Client: The target is restriction endonuclease subunit S from Planktothrix, possibly a single domain of it.

Target: MSIPPEIEALIEQINRELDEIEELATEGLTIANRFLVLFENNPIFLQISYFFNSVLLYVDKARRDTQNAREQLSQDISPLIISVVIQEVGEYLSTLKGEVSEAKSRTLTYRNRLENLQ

Starting minibinder: VSFSSRFLSKFQSLFRSLFERLRSNSDGSTDEEASFWKNGNFDEFLRAVRRVVVREFGGDDEEFFLLL

The two are predicted to dock like this:
Amino acid sequence: MSIPPEIEALIEQINRELDEIEELATEGLTIANRFLVLFENNPIFLQISYFFNSVLLYVDKARRDTQNAREQLSQDISPLIISVVIQEVGEYLSTLKGEVSEAKSRTLTYRNRLENLQ
Amino acid sequence: VSFSSRFLSKFQSLFRSLFERLRSNSDGSTDEEASFWKNGNFDEFLRAVRRVVVREFGGDDEEFFLLL
Repeated sequence: MSIPPEIEALIEQINRELDEIEELATEGLTIANRFLVLFENNPIFLQISYFFNSVLLYVDKARRDTQNAREQLSQDISPLIISVVIQEVGEYLSTLKGEVSEAKSRTLTYRNRLENLQ
Repeated sequence: VSFSSRFLSKFQSLFRSLFERLRSNSDGSTDEEASFWKNGNFDEFLRAVRRVVVREFGGDDEEFFLLL
């Protein structure tokens, strides 16, 4: 069964934003670790490091959830229920996309705070 | 070797452990951890991760995590 184009668009958007978040969080963690070398045990930079590590964990979770949704639609689905399954997956992915966009906004904010300190 | 280095090593080991739980399904978790792995809301995810991290590092010192 082929995945509907609207669902493919959601998956592509989610994956693109997750790649951007991963890049932002990796850059932010690198900066935070440099500050932790200079300012050992500083609670602000420890908390920022916690945030970026949590974001990277979230990205891996969100990638898995997105792939699971794709795999659910790739199975043979009864014609009796296929419209309901597509609608439920589409609503789930739309919710996930909004959550990922919020996570990106927060990650960007923290990364920008660190850049302004350099 | 500084205290900060030892803390960071343990901290990153904890996140690696949480990642492996995420991949293997958290069937043996507490109610809070079960909610953590099933929750889609980013803020709730961060709070659940914070609770697990604070517990694993030996304390409930919420001032350490005030930014989040």

All structures and binding changes here are computed, not measured.

Is S to R at binder position 17 predicted to be stronger, weaker or unchanged?

Consultant: Weaker. S17, in the first helix, has no steady target contact, and the mutant has no reliable pose, so contacts don't explain the drop.

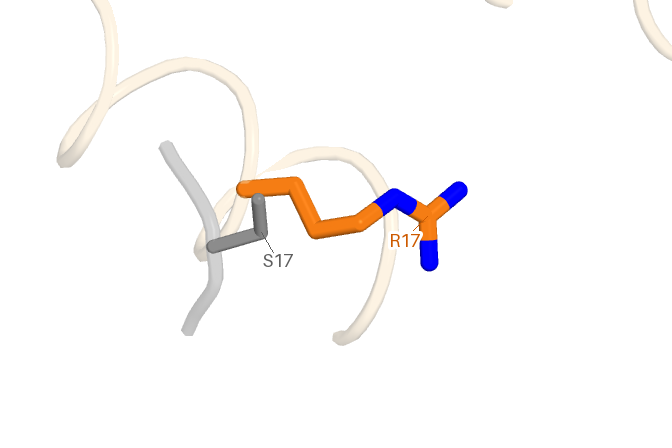
S to R at position 17 on the earlier pose, old side chain gray and new orange, with no target residue (blue in close-ups) near enough to draw. In every panel, a dashed line is a polar contact in that particular model; the text goes by what most predictions agree on, which may be fewer bonds.

Client: Should F to R at position 19, with F to D at 65, bind worse than the working design?

Consultant: No, it is predicted to bind far better, and becomes the working design. F19 touches only target L57. Arginine keeps that contact, adds L56 and forms salt bridges with E22 and D60, plausibly suiting a greasy patch bordered by acids. Position 65 gives up target Y50. Neither mutation can be credited alone.

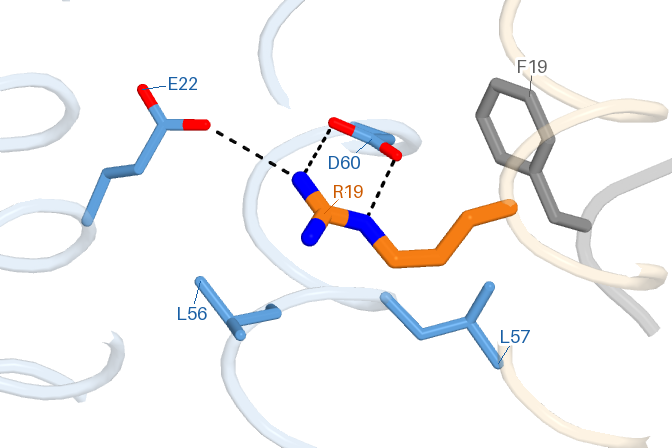
F to R at position 19, with target E22, L56, L57 and D60.

Client: Should R back to F at position 19, with F to M at 42, leave binding intact?

Consultant: It should change it, for the worse. The pose shifts, and F19 lies against target N53, S54 and L57 without salt bridges. Position 42, in the third helix, exchanges target F51, Y58, E99, A103 and R106 for Q47. Either loss could matter.

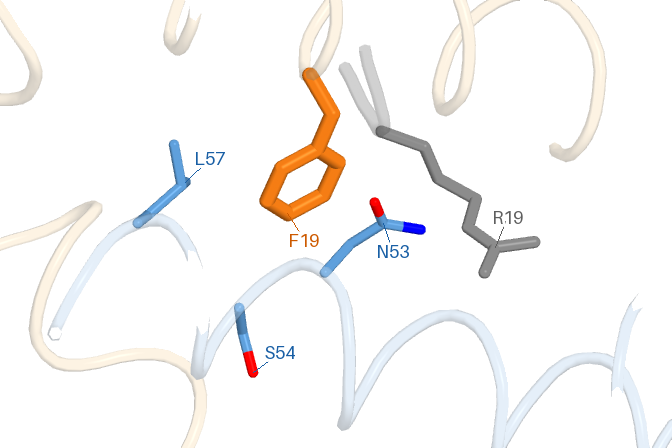
R to F at position 19, old binder laid onto the new pose, with target N53, S54 and L57.

Client: I might order F to E at position 15. Better or worse?

Consultant: Far worse, by prediction. F15 rests on target Y50 and N53, while the mutant cannot be placed confidently. Burying a charge there is probably costly.

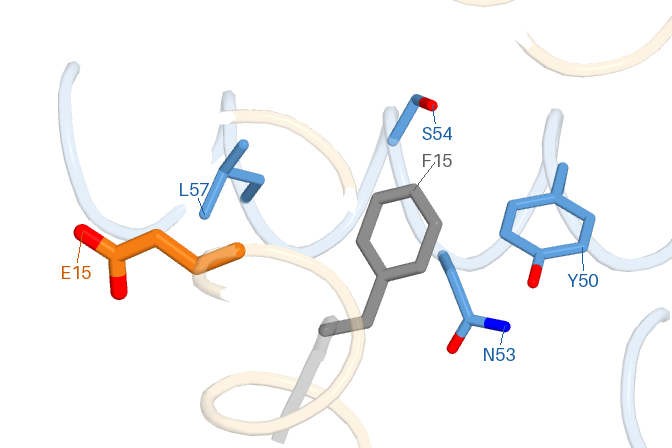
F to E at position 15, with target Y50, N53, S54 and L57.

Client: Which bin for F to V at position 36: stronger, weaker or unchanged?

Consultant: Predicted stronger, so it joins the working design. F36, in the second helix, has no lasting target contact, and valine only grazes target L57 and K61. Binder F15 gains target S54, while binder R19 loses its E22 bridge. The benefit may be indirect.

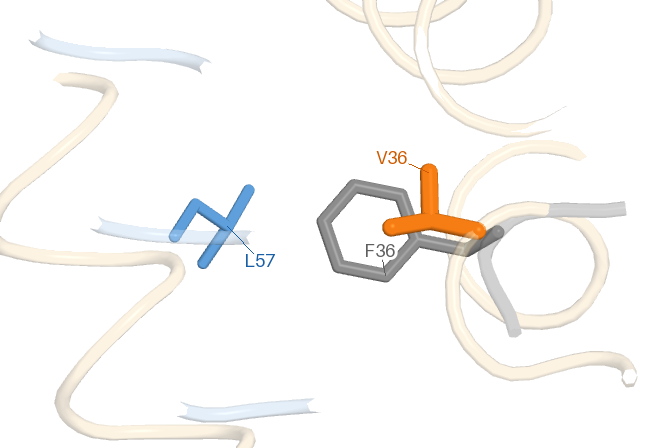
F to V at position 36, with target L57.

Client: Would W to F at position 37 bind worse?

Consultant: No, predicted binding is about the same, and we keep tryptophan. It packs against target L57, whereas phenylalanine just brushes K61 and R64. Binder L22 picks up L57, perhaps compensating.

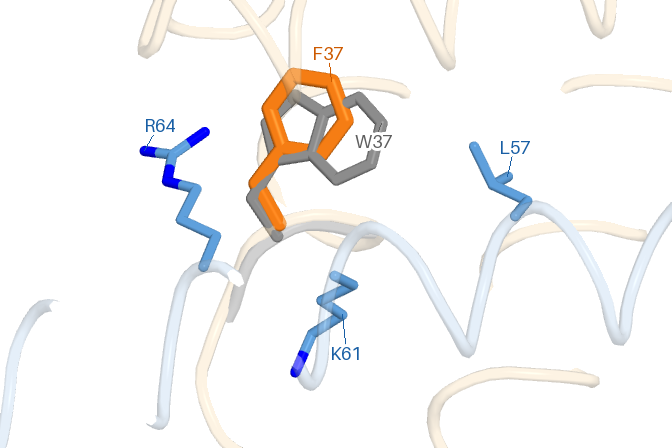
W to F at position 37, with target L57, K61 and R64.

Client: Does binding survive Q to H at position 12, F to L at 15 and V to L at 53?

Consultant: It is predicted to fall sharply. Position 12 makes only glancing contacts either way, and 53 stays on target Y50. F15 spans target Y50, N53, S54 and L57, but leucine reaches only N53. I suspect the lost ring, though it isn't isolated.

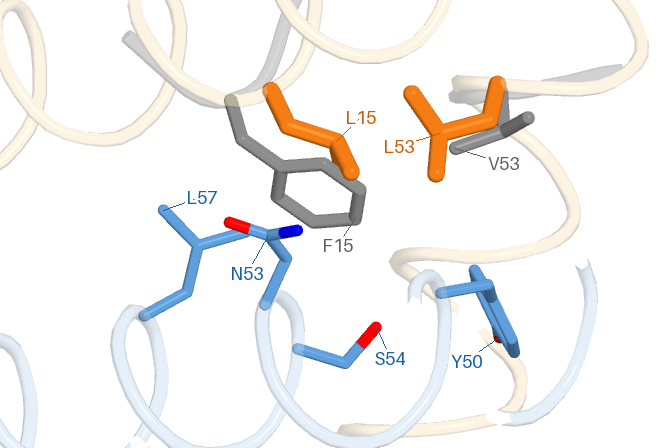
F to L at position 15 and V to L at 53, with target Y50, N53, S54 and L57.

Client: Is F to V at position 42 a better or worse one to order?

Consultant: Much worse, in the model. Valine sits against target E99, E102, A103 and R106 but misses F51 and Y58. It seems too short to reach the aromatic side of this pocket.

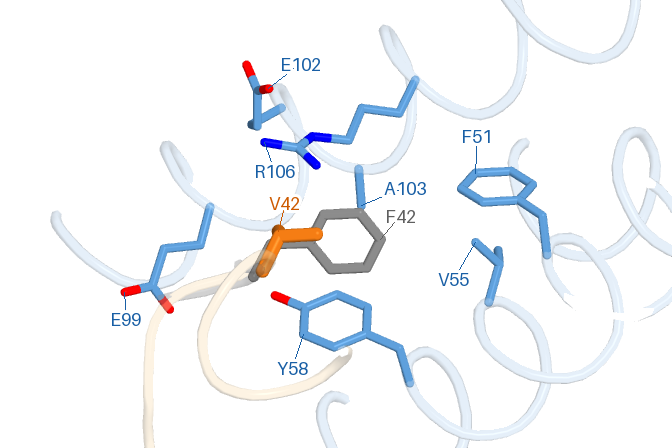
F to V at position 42, with target F51, V55, Y58, E99, E102, A103 and R106.

Client: Stronger, weaker or unchanged for E to S at position 63?

Consultant: Essentially no predicted change, so E63 stays. Neither side chain engages the target steadily from this spot in the fourth helix.

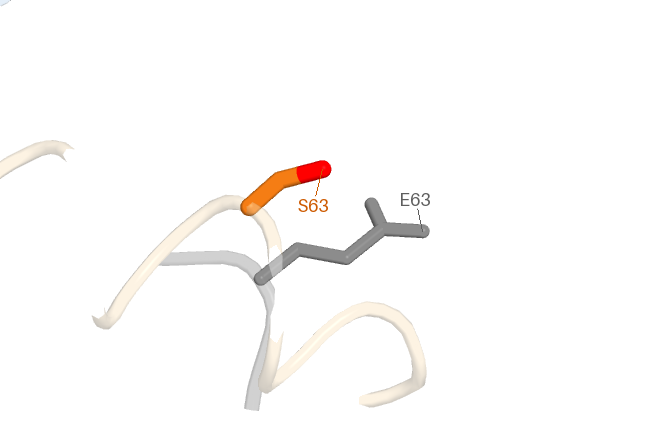
E to S at position 63, with no target residue near enough to draw.

Client: Should we expect worse binding from K to Y at position 38 with F to V at 64?

Consultant: No, expect about the same, and we keep the working design. Position 38 trades a backbone hydrogen bond to target K61 for packing against R64, possibly an even exchange. Position 64 has no steady contact before or after.

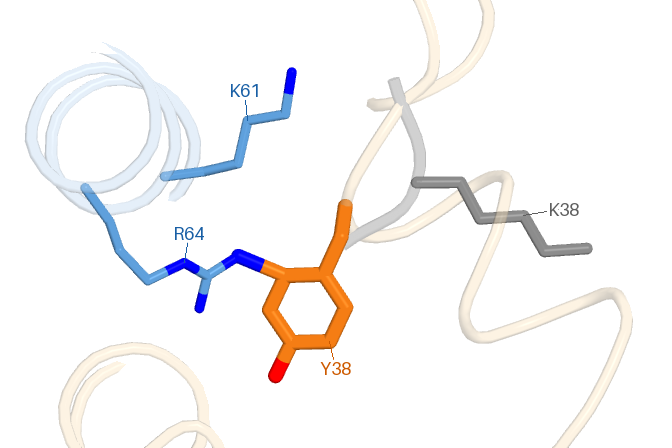
K to Y at position 38, with target K61 and R64.

Client: Would F to M at position 15, with L to K at 46, alter binding?

Consultant: Yes, the prediction is far worse. Of the target residues under F15, methionine retains only L57. Binder L46 skims target S54 and R106, and lysine puts a positive charge beside that arginine. Lost packing and repulsion may both contribute.

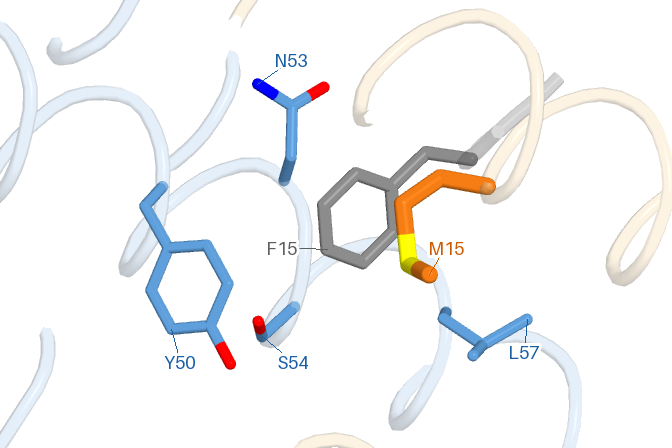
F to M at position 15, with target Y50, N53, S54 and L57.

Client: If I order F to R at position 11, is it better or worse?

Consultant: Worse; predicted binding drops. F11 lies on target L46 and Y50, while arginine scarcely reaches L46. This patch apparently prefers a nonpolar ring to a charge.

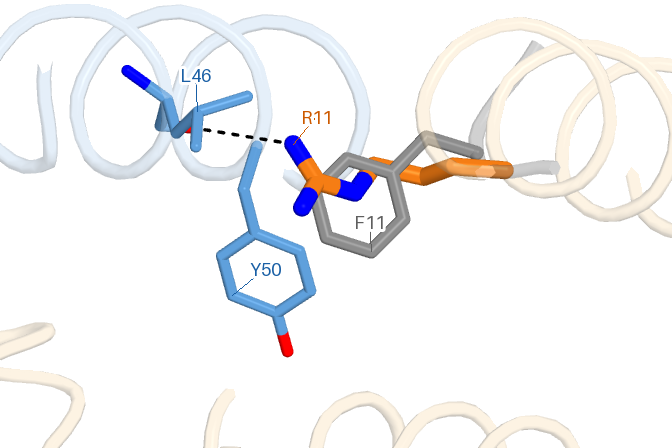
F to R at position 11, with target L46 and Y50.

Client: How would you sort F to N at position 45?

Consultant: As a far weaker binder, by prediction. F45 covers target L57, Y58 and K61, and asparagine keeps only Y58. A small polar group probably leaves that surface poorly covered.

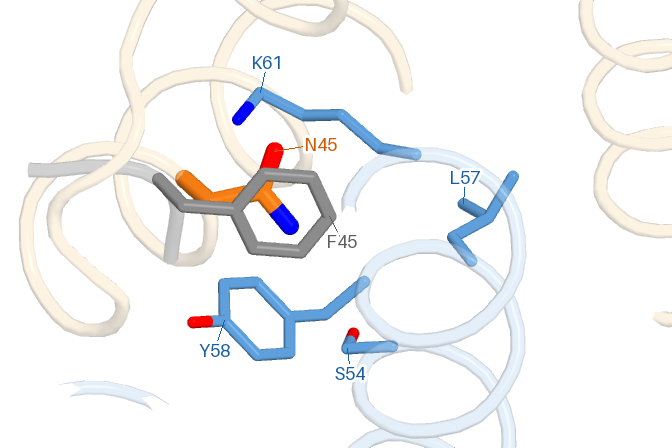
F to N at position 45, with target S54, L57, Y58 and K61.

Client: Would N to A at position 39 fall below the working design?

Consultant: No, it should bind better, and it is carried forward. This loop asparagine packs and hydrogen bonds with target Y92, whereas alanine's backbone bonds to target K61. A smaller side chain may let the loop settle more favorably.

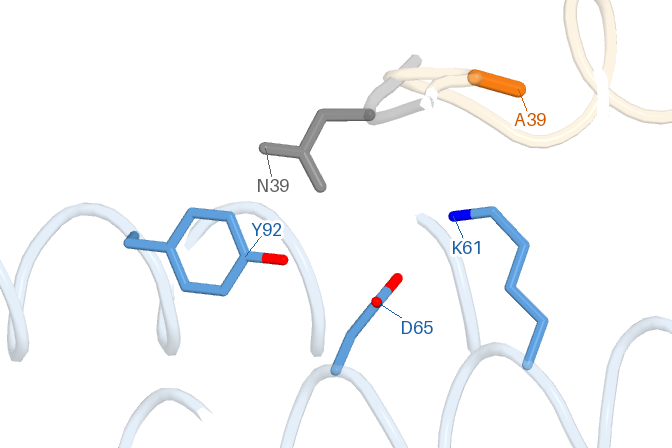
N to A at position 39, with target K61, D65 and Y92.

Client: Does F to L at position 45 leave binding intact?

Consultant: No, predicted binding worsens. Leucine touches target S54 and Y58 but, like asparagine, loses L57 and K61. Being hydrophobic seems insufficient without the ring's breadth.

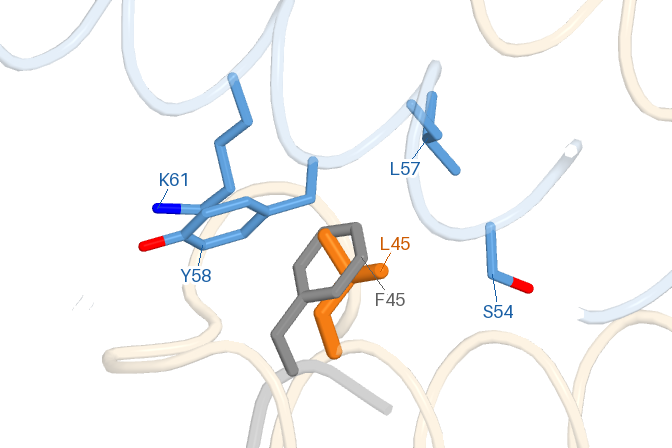
F to L at position 45, with target S54, L57, Y58 and K61.

Client: What about ordering L to R at position 8, L to A at 22 and L to F at 66?

Consultant: Predicted binding improves, and we keep all three. Position 8 retains target L36 but loses N33. Position 22 retains target D60 but releases K61 and R64, and binder N25 now meets R64. L66 has no steady contact, whereas phenylalanine nestles against target P43, L46 and Q47, with a backbone hydrogen bond to Q47. Binder R19 also regains target E22. The added ring may help, but the mutations can't be separated.

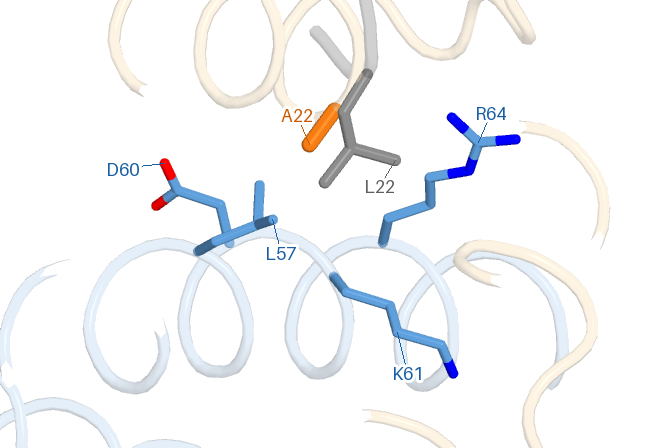
L to A at position 22, with target L57, D60, K61 and R64.

Client: Which design comes out best?

Consultant: That mutant, predicted to bind far better than the start, with a confidently modelled interface: VSFSSRFRSKFQSLFRSLRERARSNSDGSTDEEASVWKAGNFDEFLRAVRRVVVREFGGDDEEFDFLL

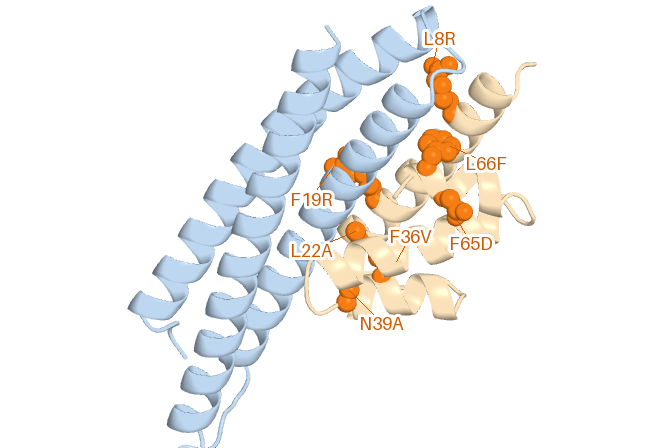
The whole final complex, target pale blue and binder pale orange, with side chains that differ from the start as orange spheres.

Client: What does this target want from a binder?

Consultant: The predictions favor aromatic rings at the core: binder F11 and F15 around target Y50, F42 against target F51 and Y58, and F45 across target L57, Y58 and K61. Around them, the best design pairs opposite charges: binder R19 with target E22 and D60, and binder D43 with target R106. Small side chains suit binder positions 36 and 39. R19 and F66 look useful, though each arrives alongside other mutations.

The predictions argue against smaller or polar replacements for the core rings, charge at binder position 11 or 15, arginine at 17 and, less certainly, a positive charge beside target R106.